Target sequence, an acyl carrier protein from Prevotellaceae: MSRQQEIAQIVLEILEEPISEKSINEIINSQNITDMGMTSLNMVMFIVELENKYDCKIDITGLCTKDMHTVAGWCKLIDKVITK

Starting binder, a nanobody (VHH): EVQLVESGGGLVQPGGSLRLSCAASGGTIDRAVMGWFRQAPGKEREFVAAIYTRIDLTAYADSVKGRFTISADNSKNTAYLQMNSLKPEDTAVYYCAKIPRVRDVDWGQGTLVTVSS

Structure prediction before any mutation:
Amino acid sequence: MSRQQEIAQIVLEILEEPISEKSINEIINSQNITDMGMTSLNMVMFIVELENKYDCKIDITGLCTKDMHTVAGWCKLIDKVITK
Amino acid sequence: EVQLVESGGGLVQPGGSLRLSCAASGGTIDRAVMGWFRQAPGKEREFVAAIYTRIDLTAYADSVKGRFTISADNSKNTAYLQMNSLKPEDTAVYYCAKIPRVRDVDWGQGTLVTVSS
């Protein structure tokens, strides 16, 4: 499973939505995942789940809001943190 | 397993303030998501506020945003809810929770907050 697919699956789990090839691709292709029903609590839990899955610490103080809107943006951030 | 004890509830007039405390034992609140939920009579339990204690990242229900502030003191193993500008609709039993993952929430026993003239 690609990292983009892994991150999309976490989004679906938090939203309590069915996980399928179609729904994974909808999340991956979304221009703004916050428009898909992510509450502020959901975003807190999303960050926690990313840190747990990738055993990393995410520094949210330097994040651009565009990067936080897409799976690709989060994937880029995670790749940078875990390769460092 | 963690045990959570809420305190600080009581009777207050509209426009007043209360500070709720949630003391944890048997486990740490460090690097955890701590939350407050409330349940008014005849209603379902609803989310109020949460904090991820590693980075103090917070979330609030729209109905309390700007009036309530969640915080945590890891050295005292205690989470807090500062409630300002209280309204009668804030009347509820307030529950503290530790949310280590999506499922398996640890709940406190609740503390009653009554806002009335």

The site was a largely helical face of the target, where the nonpolar Leu41, Val44, Met45 and Val48 ran alongside the acidic Glu49 and Glu51, next to a loop spanning Lys57 to Ile60. Residues are numbered sequentially along each chain, not by an antibody scheme. Every structure and outcome here reflects a computed view of the interface, with nothing measured in a lab.

Each design was made from, and compared with, the parent sequence, meaning the best one up to that point. The first changed arginine 101 to serine in the binder's CDR3, where the arginine had formed a salt bridge with the target's Glu49. Incorporating this replacement was predicted to boost affinity, and the design became the parent sequence. Ser101 only grazed the target's Met45 and Glu49, and the binder's Ala59 lost contact with target Leu41. The contacts did not explain the gain, though the salt bridge was evidently dispensable.

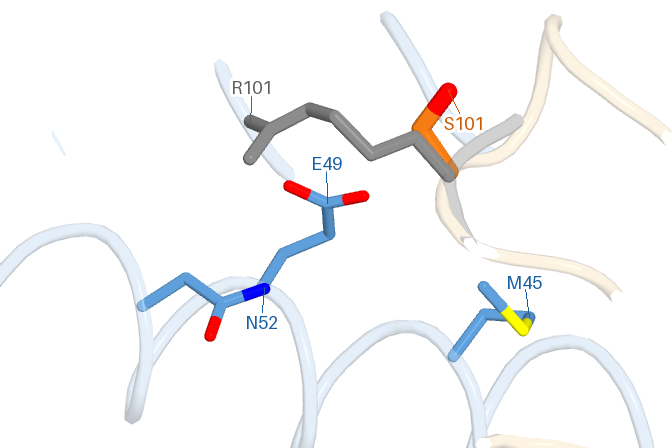
Arginine 101 to serine near target Met45, Glu49 and Asn52, with the old side chain gray, the new one orange and the target's residues blue. Here and below, any dashes link polar atoms that lie close in one sampled model; a bond that most other predictions lack is treated as absent in the text.

The next design changed arginine 54 to threonine in CDR2. Arg54 had made a salt bridge with the target's Glu51, rested against its Lys57 and hydrogen-bonded to the backbone of its Ile58. The variant was thought to be less able to bind the target. Thr54 only brushed Glu51 and Lys57. The binder's Ile55 and Leu57 picked up some packing, but this apparently could not make up for the arginine's reach and charge.

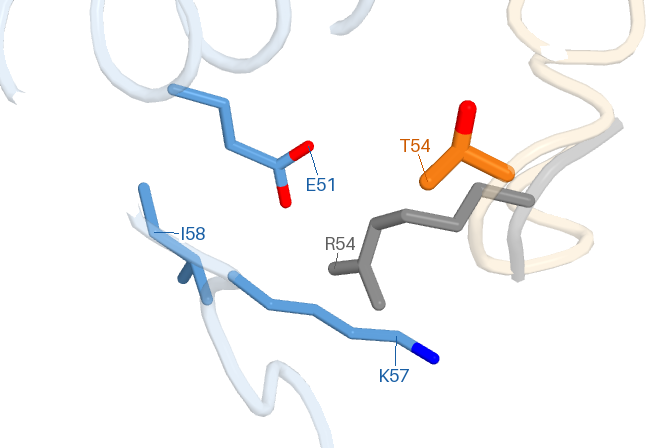
Arginine 54 to threonine, with target Glu51, Lys57 and Ile58.

Also in CDR2, tyrosine 52 to glutamate replaced a ring that lay against the target's Val48 and Glu51 and hydrogen-bonded to the latter. Predicted binding dropped sharply, and no reliable pose emerged. Glutamate would probably have surrendered the ring's packing while setting a negative charge beside Glu51.

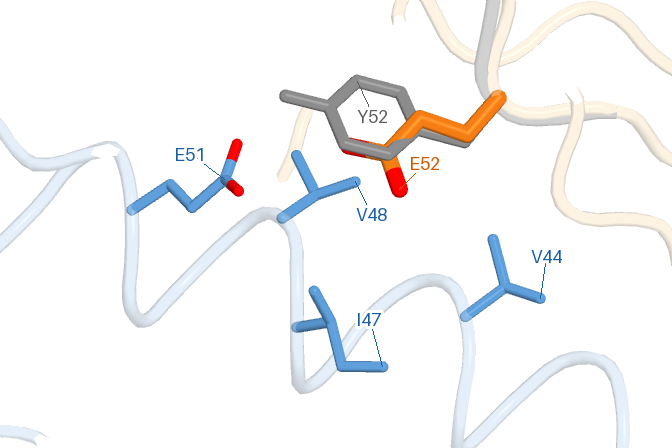
Tyrosine 52 to glutamate, overlaid on the parent's pose with target Val44, Ile47, Val48 and Glu51.

Leucine 57 to phenylalanine altered a CDR2 side chain that sat against the target's Val44 and Ile60. Relative to the parent sequence, computed affinity decreased. Phe57 kept those partners and reached the target's Ile47, as did the binder's Tyr52. The added contact did not account for the loss; perhaps the rigid ring fitted less comfortably than leucine.

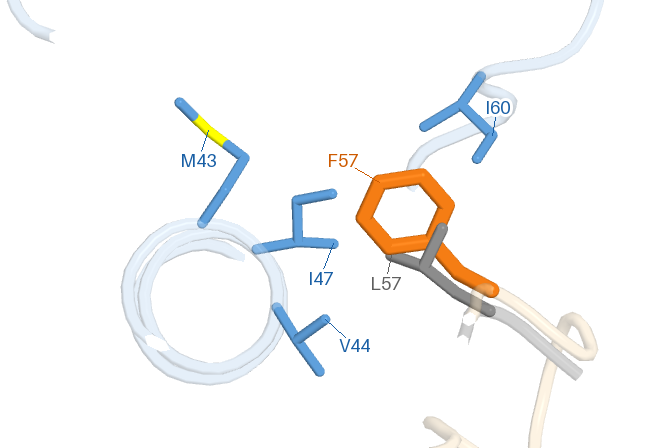
Leucine 57 to phenylalanine among target Met43, Val44, Ile47 and Ile60.

Arginine 54 to valine returned to the binder residue that linked the target's Glu51, Lys57 and Ile58. This replacement was predicted to reduce affinity greatly. Like threonine, valine made only glancing contact with Glu51 and Lys57. Its larger penalty might reflect a wholly nonpolar side chain in polar surroundings.

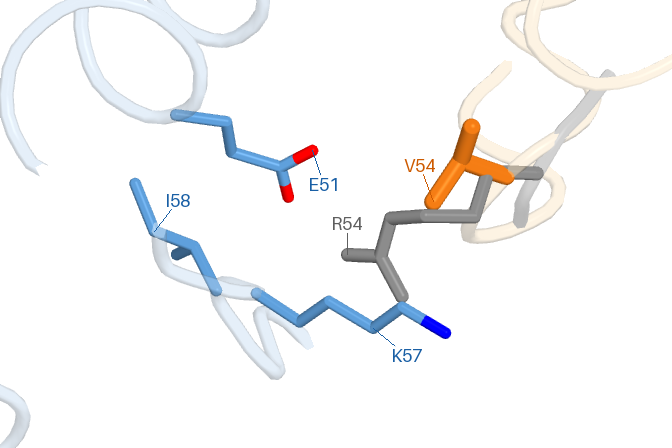
Arginine 54 to valine, with target Glu51, Lys57 and Ile58.

In CDR1, valine 33 to tyrosine changed a residue that rested on the target's Val44 and Met45. The variant was expected to be far less able to bind, and it could not be placed on the target with confidence. There was probably too little room against the helix for so large a ring.

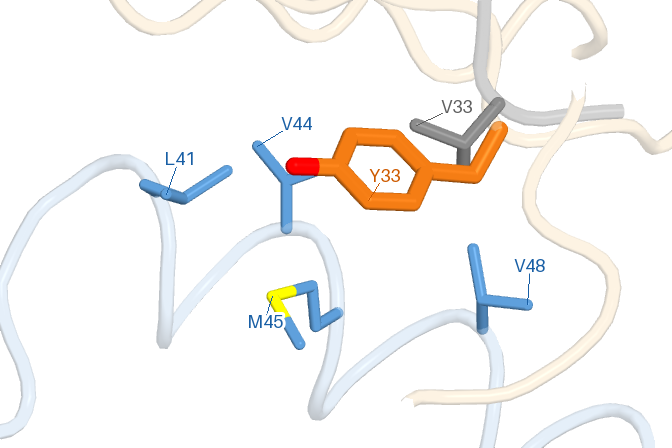
Valine 33 to tyrosine, with target Leu41, Val44, Met45 and Val48.

Another design paired valine 33 to proline with valine 102 to isoleucine. Val33 had touched the target's Val44 and Met45, and Val102, in CDR3, its Ile14. Modelled binding rose, and this became the parent sequence. Pro33 lay on Val44 and Val48, while Ile102 kept Ile14, added Met45 and Glu49, and made a backbone hydrogen bond to Glu49. The binder's Pro100 also gained a backbone hydrogen bond to target Asn52, and its Ile55 reached target Ile47. The loops seemed to sit more snugly, but neither replacement could be credited alone.

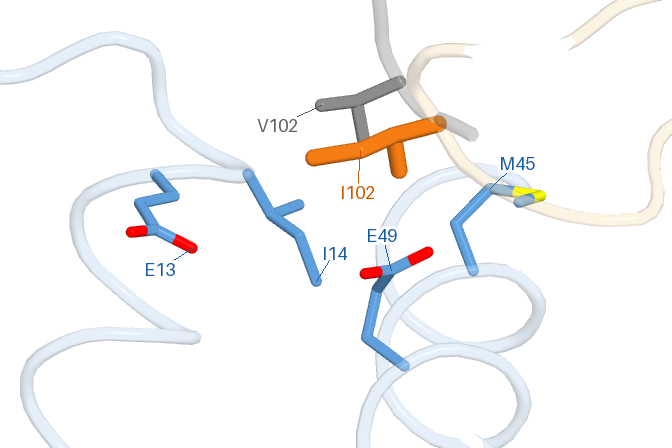
Valine 102 to isoleucine, with target Glu13, Ile14, Met45 and Glu49.

Alanine 50 to tyrosine and tyrosine 52 to arginine were then combined in CDR2. Ala50 had scarcely reached the target's Leu41, whereas Tyr52 engaged its Val48 and Glu51. Predicted affinity decreased steeply, with no dependable pose. Crowding at position 50, loss of the ring at 52, or both could have been responsible.

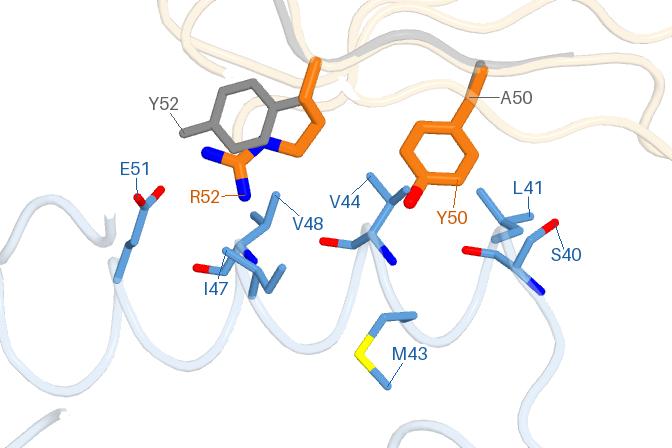
Alanine 50 to tyrosine and tyrosine 52 to arginine, overlaid on the parent's pose with target Ser40, Leu41, Val44, Val48 and Glu51.

Isoleucine 99 to methionine changed a CDR3 residue that leaned on the target's Met45. Incorporating it was predicted to boost affinity, and the design became the parent sequence. Met99 had the same partner, so no new contact explained the gain. A flexible, unbranched nonpolar chain may simply have fitted Met45 better.

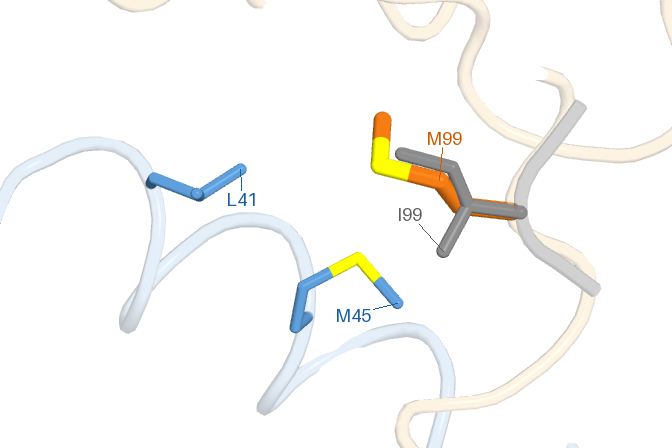
Isoleucine 99 to methionine beside target Leu41 and Met45.

Arginine 54 to methionine came together with serine 101 to isoleucine. Arg54 had its polar links to the target's Glu51 and Ile58, while Ser101 only skimmed its Met45, Val48, Glu49 and Asn52. The variant was thought to be much less able to bind and had no trustworthy pose. Methionine is long but cannot form a salt bridge, so the result fitted the earlier losses at 54, although Ile101 may have contributed.

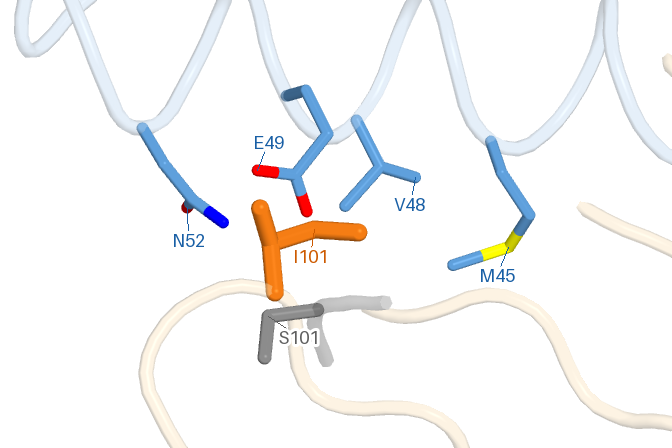
Serine 101 to isoleucine, overlaid on the parent's pose with target Met45, Val48, Glu49 and Asn52.

Methionine 99 to lysine revisited the binder's contact with target Met45. Binding dropped, according to the prediction. Lys99 still lay against Met45, but it presumably brought a charge to a spot better suited to a nonpolar chain.

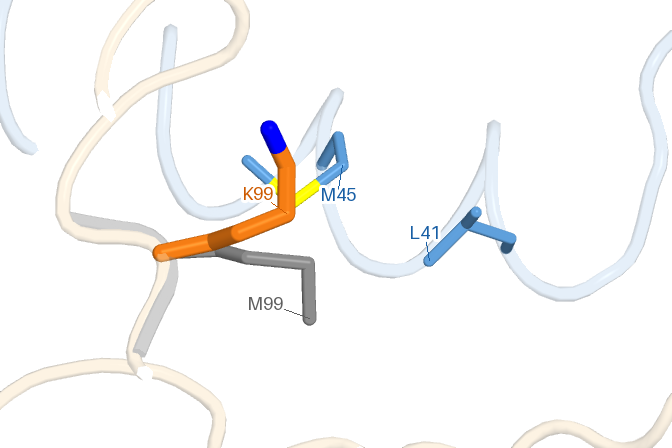
Methionine 99 to lysine beside target Leu41 and Met45.

Leucine 57 to phenylalanine was tried again in the updated parent sequence, where the leucine still touched the target's Val44 and Ile60. Computed affinity again decreased. This time Phe57 met Met43, Val44 and Ile47 but left Ile60. The binder's Phe37 and Met99 reached target Leu41, and its Arg31 came close to the like-charged target Lys57. Since Ile60 had been retained in the earlier attempt, the ring's shape seemed the likelier common cause.

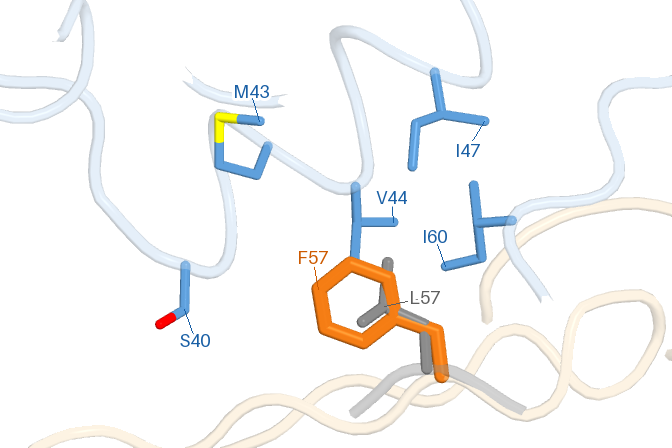
Leucine 57 to phenylalanine among target Ser40, Met43, Val44, Ile47 and Ile60.

Alanine 59 to tryptophan enlarged a CDR2 residue that sat against the target's Ser40. This replacement was predicted to reduce affinity substantially. Trp59 touched Ser40 and Val44, and the binder's Met99 reached target Leu41, but its Tyr52 no longer packed against target Glu51. The bulky ring may have nudged CDR2 out of place.

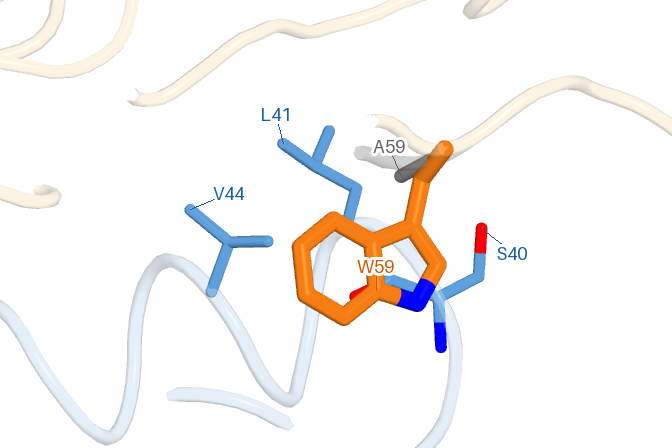
Alanine 59 to tryptophan, with target Ser40, Leu41 and Val44.

Tyrosine 52 to asparagine was combined with methionine 99 to arginine, altering the binder's contacts with target Val48 and Glu51 and with target Met45, respectively. The variant was expected to be far less able to bind, and no convincing pose was found. Removing the ring and placing a charge by Met45 each resembled earlier setbacks, but their shares could not be separated.

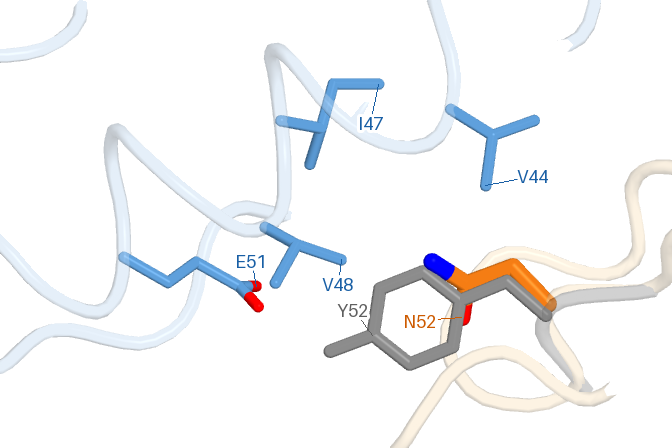
Tyrosine 52 to asparagine, overlaid on the parent's pose with target Val44, Ile47, Val48 and Glu51.

A further design joined tyrosine 52 to glutamine with isoleucine 55 to aspartate. Tyr52 had lain against the target's Val48 and Glu51, and Ile55, also in CDR2, against its Ile47 and Ile60. Modelled binding fell sharply. Gln52 hardly reached Val44 and Val48, Asp55 sat near the like-charged Glu51, and the binder's Arg54 lost its hydrogen bond to target Ile58. Packing gained by the binder's Pro33, Phe37 and Leu57 apparently could not offset this disruption.

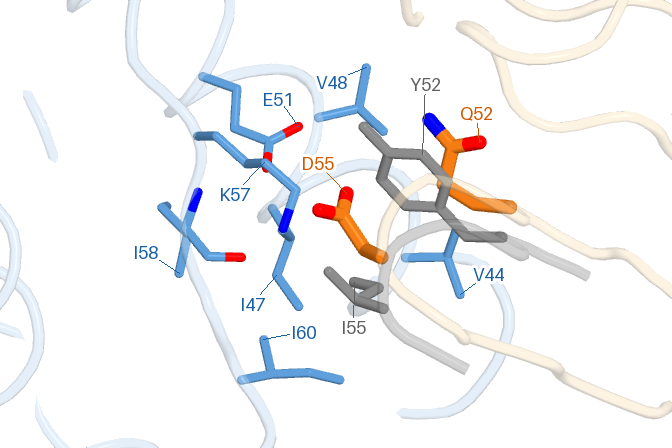
Tyrosine 52 to glutamine and isoleucine 55 to aspartate, with target Val44, Ile47, Val48, Glu51, Lys57, Ile58 and Ile60.

Isoleucine 55 to valine was paired with arginine 103 to glycine. Ile55 had packed against the target's Ile47 and Ile60, and Arg103, in CDR3, had formed a salt bridge with its Glu13. Against the parent sequence, predicted affinity decreased. The shorter Val55 only brushed its neighbors, and Gly103 made no consistent contact. Either the looser packing or the missing salt bridge could have caused the decline.

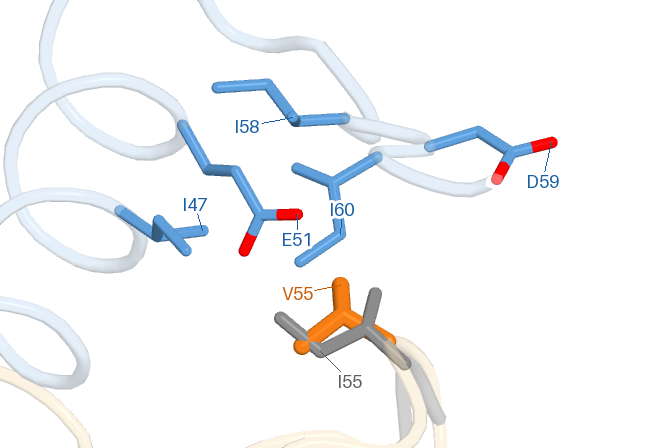
Isoleucine 55 to valine, with target Ile47, Glu51, Ile58, Asp59 and Ile60.

Alanine 59 to serine added a hydroxyl to the binder residue resting on target Ser40. Incorporating it was predicted to leave affinity about the same, and the parent sequence was kept. Ser59 preserved the packing and hydrogen-bonded to Ser40 and the backbone of target Leu41. These bonds may only have repaid the cost of taking those groups away from water.

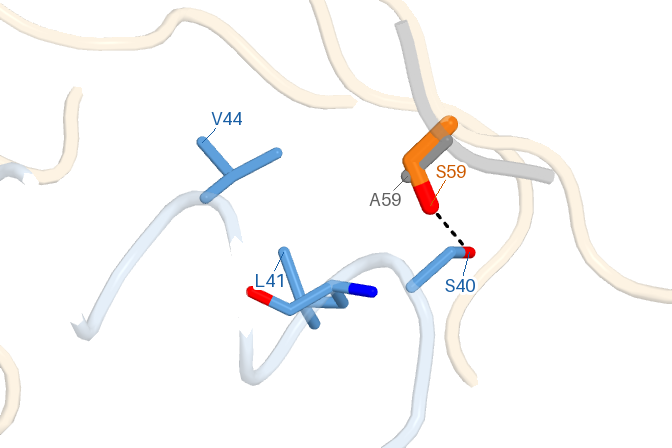
Alanine 59 to serine, with target Ser40, Leu41 and Val44.

Tyrosine 52 to serine shortened the binder side chain that engaged target Val48 and Glu51. The variant was thought to be less able to bind. Ser52 had no persistent contact, and the binder's Arg54 lost its hold on target Lys57 and Ile58. This suggested that the tyrosine also helped to position the arginine.

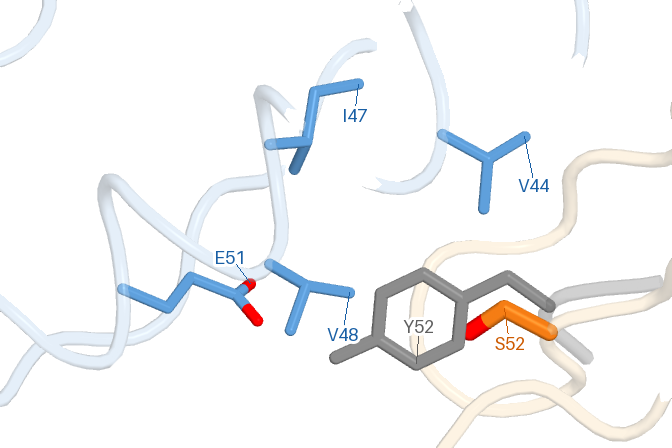
Tyrosine 52 to serine, with target Val44, Ile47, Val48 and Glu51.

Isoleucine 55 to leucine was tried with methionine 99 to tryptophan. The old residues had touched the target's Ile47 and Ile60 and its Met45, respectively. Computed binding dropped steeply. Leu55 kept Ile47 but lost Ile60, Trp99 stayed on Met45, and the binder's Ala59 regained target Leu41. Altered branching at 55 or excess bulk at 99 might have spoiled the fit.

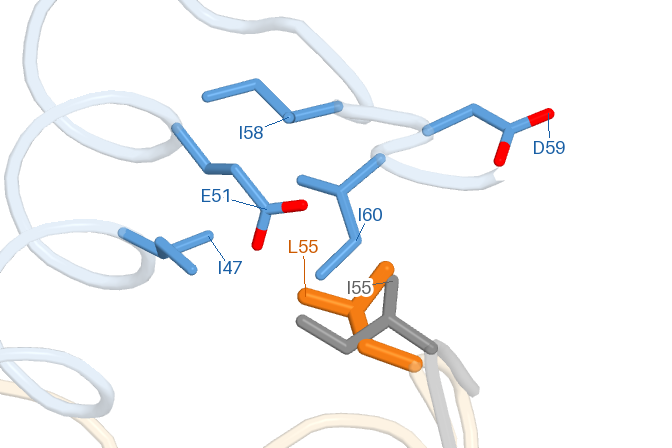
Isoleucine 55 to leucine, with target Ile47, Glu51, Ile58, Asp59 and Ile60.

The best design overall carried valine 33 to proline, isoleucine 99 to methionine, arginine 101 to serine and valine 102 to isoleucine. It had a confidently modelled interface and was predicted to bind far better than the starting nanobody.

Final binder: EVQLVESGGGLVQPGGSLRLSCAASGGTIDRAPMGWFRQAPGKEREFVAAIYTRIDLTAYADSVKGRFTISADNSKNTAYLQMNSLKPEDTAVYYCAKMPSIRDVDWGQGTLVTVSS

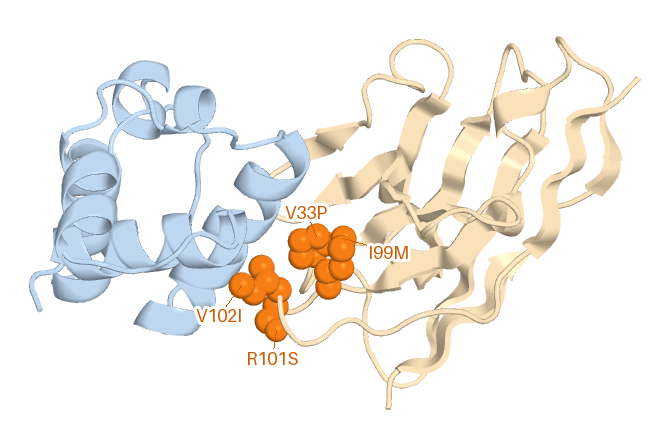
The final complex, with the target pale blue, the binder pale orange and the side chains that differ from the start as orange spheres.

The predictions favored a binder that covered the target's nonpolar patch with moderately sized side chains and anchored CDR2 at its Glu51. That anchor relied on the binder's Tyr52, for its ring and hydrogen bond, and Arg54, for its length and charge; every design replacing either fared worse. Around it, the preferred binder residues were Ile55 and Leu57 against target Ile47, Val44 and Ile60, a compact residue such as proline at 33 over Val44 and Val48, and alanine or serine at 59 by Ser40. The framework's Phe47 covered target Leu41 but was never varied.

In CDR3, the predictions favored methionine at 99 against target Met45, and serine over arginine at 101. The binder's Ile102, reaching target Ile14 and Glu49, and Arg103, paired with target Glu13, belonged to the best design, though neither was tested alone. The things to avoid were large rings at binder positions 33, 57 and 59, a positive charge at 99, and acidic side chains near the target's Glu51. Extra contacts alone did not reliably improve predicted binding.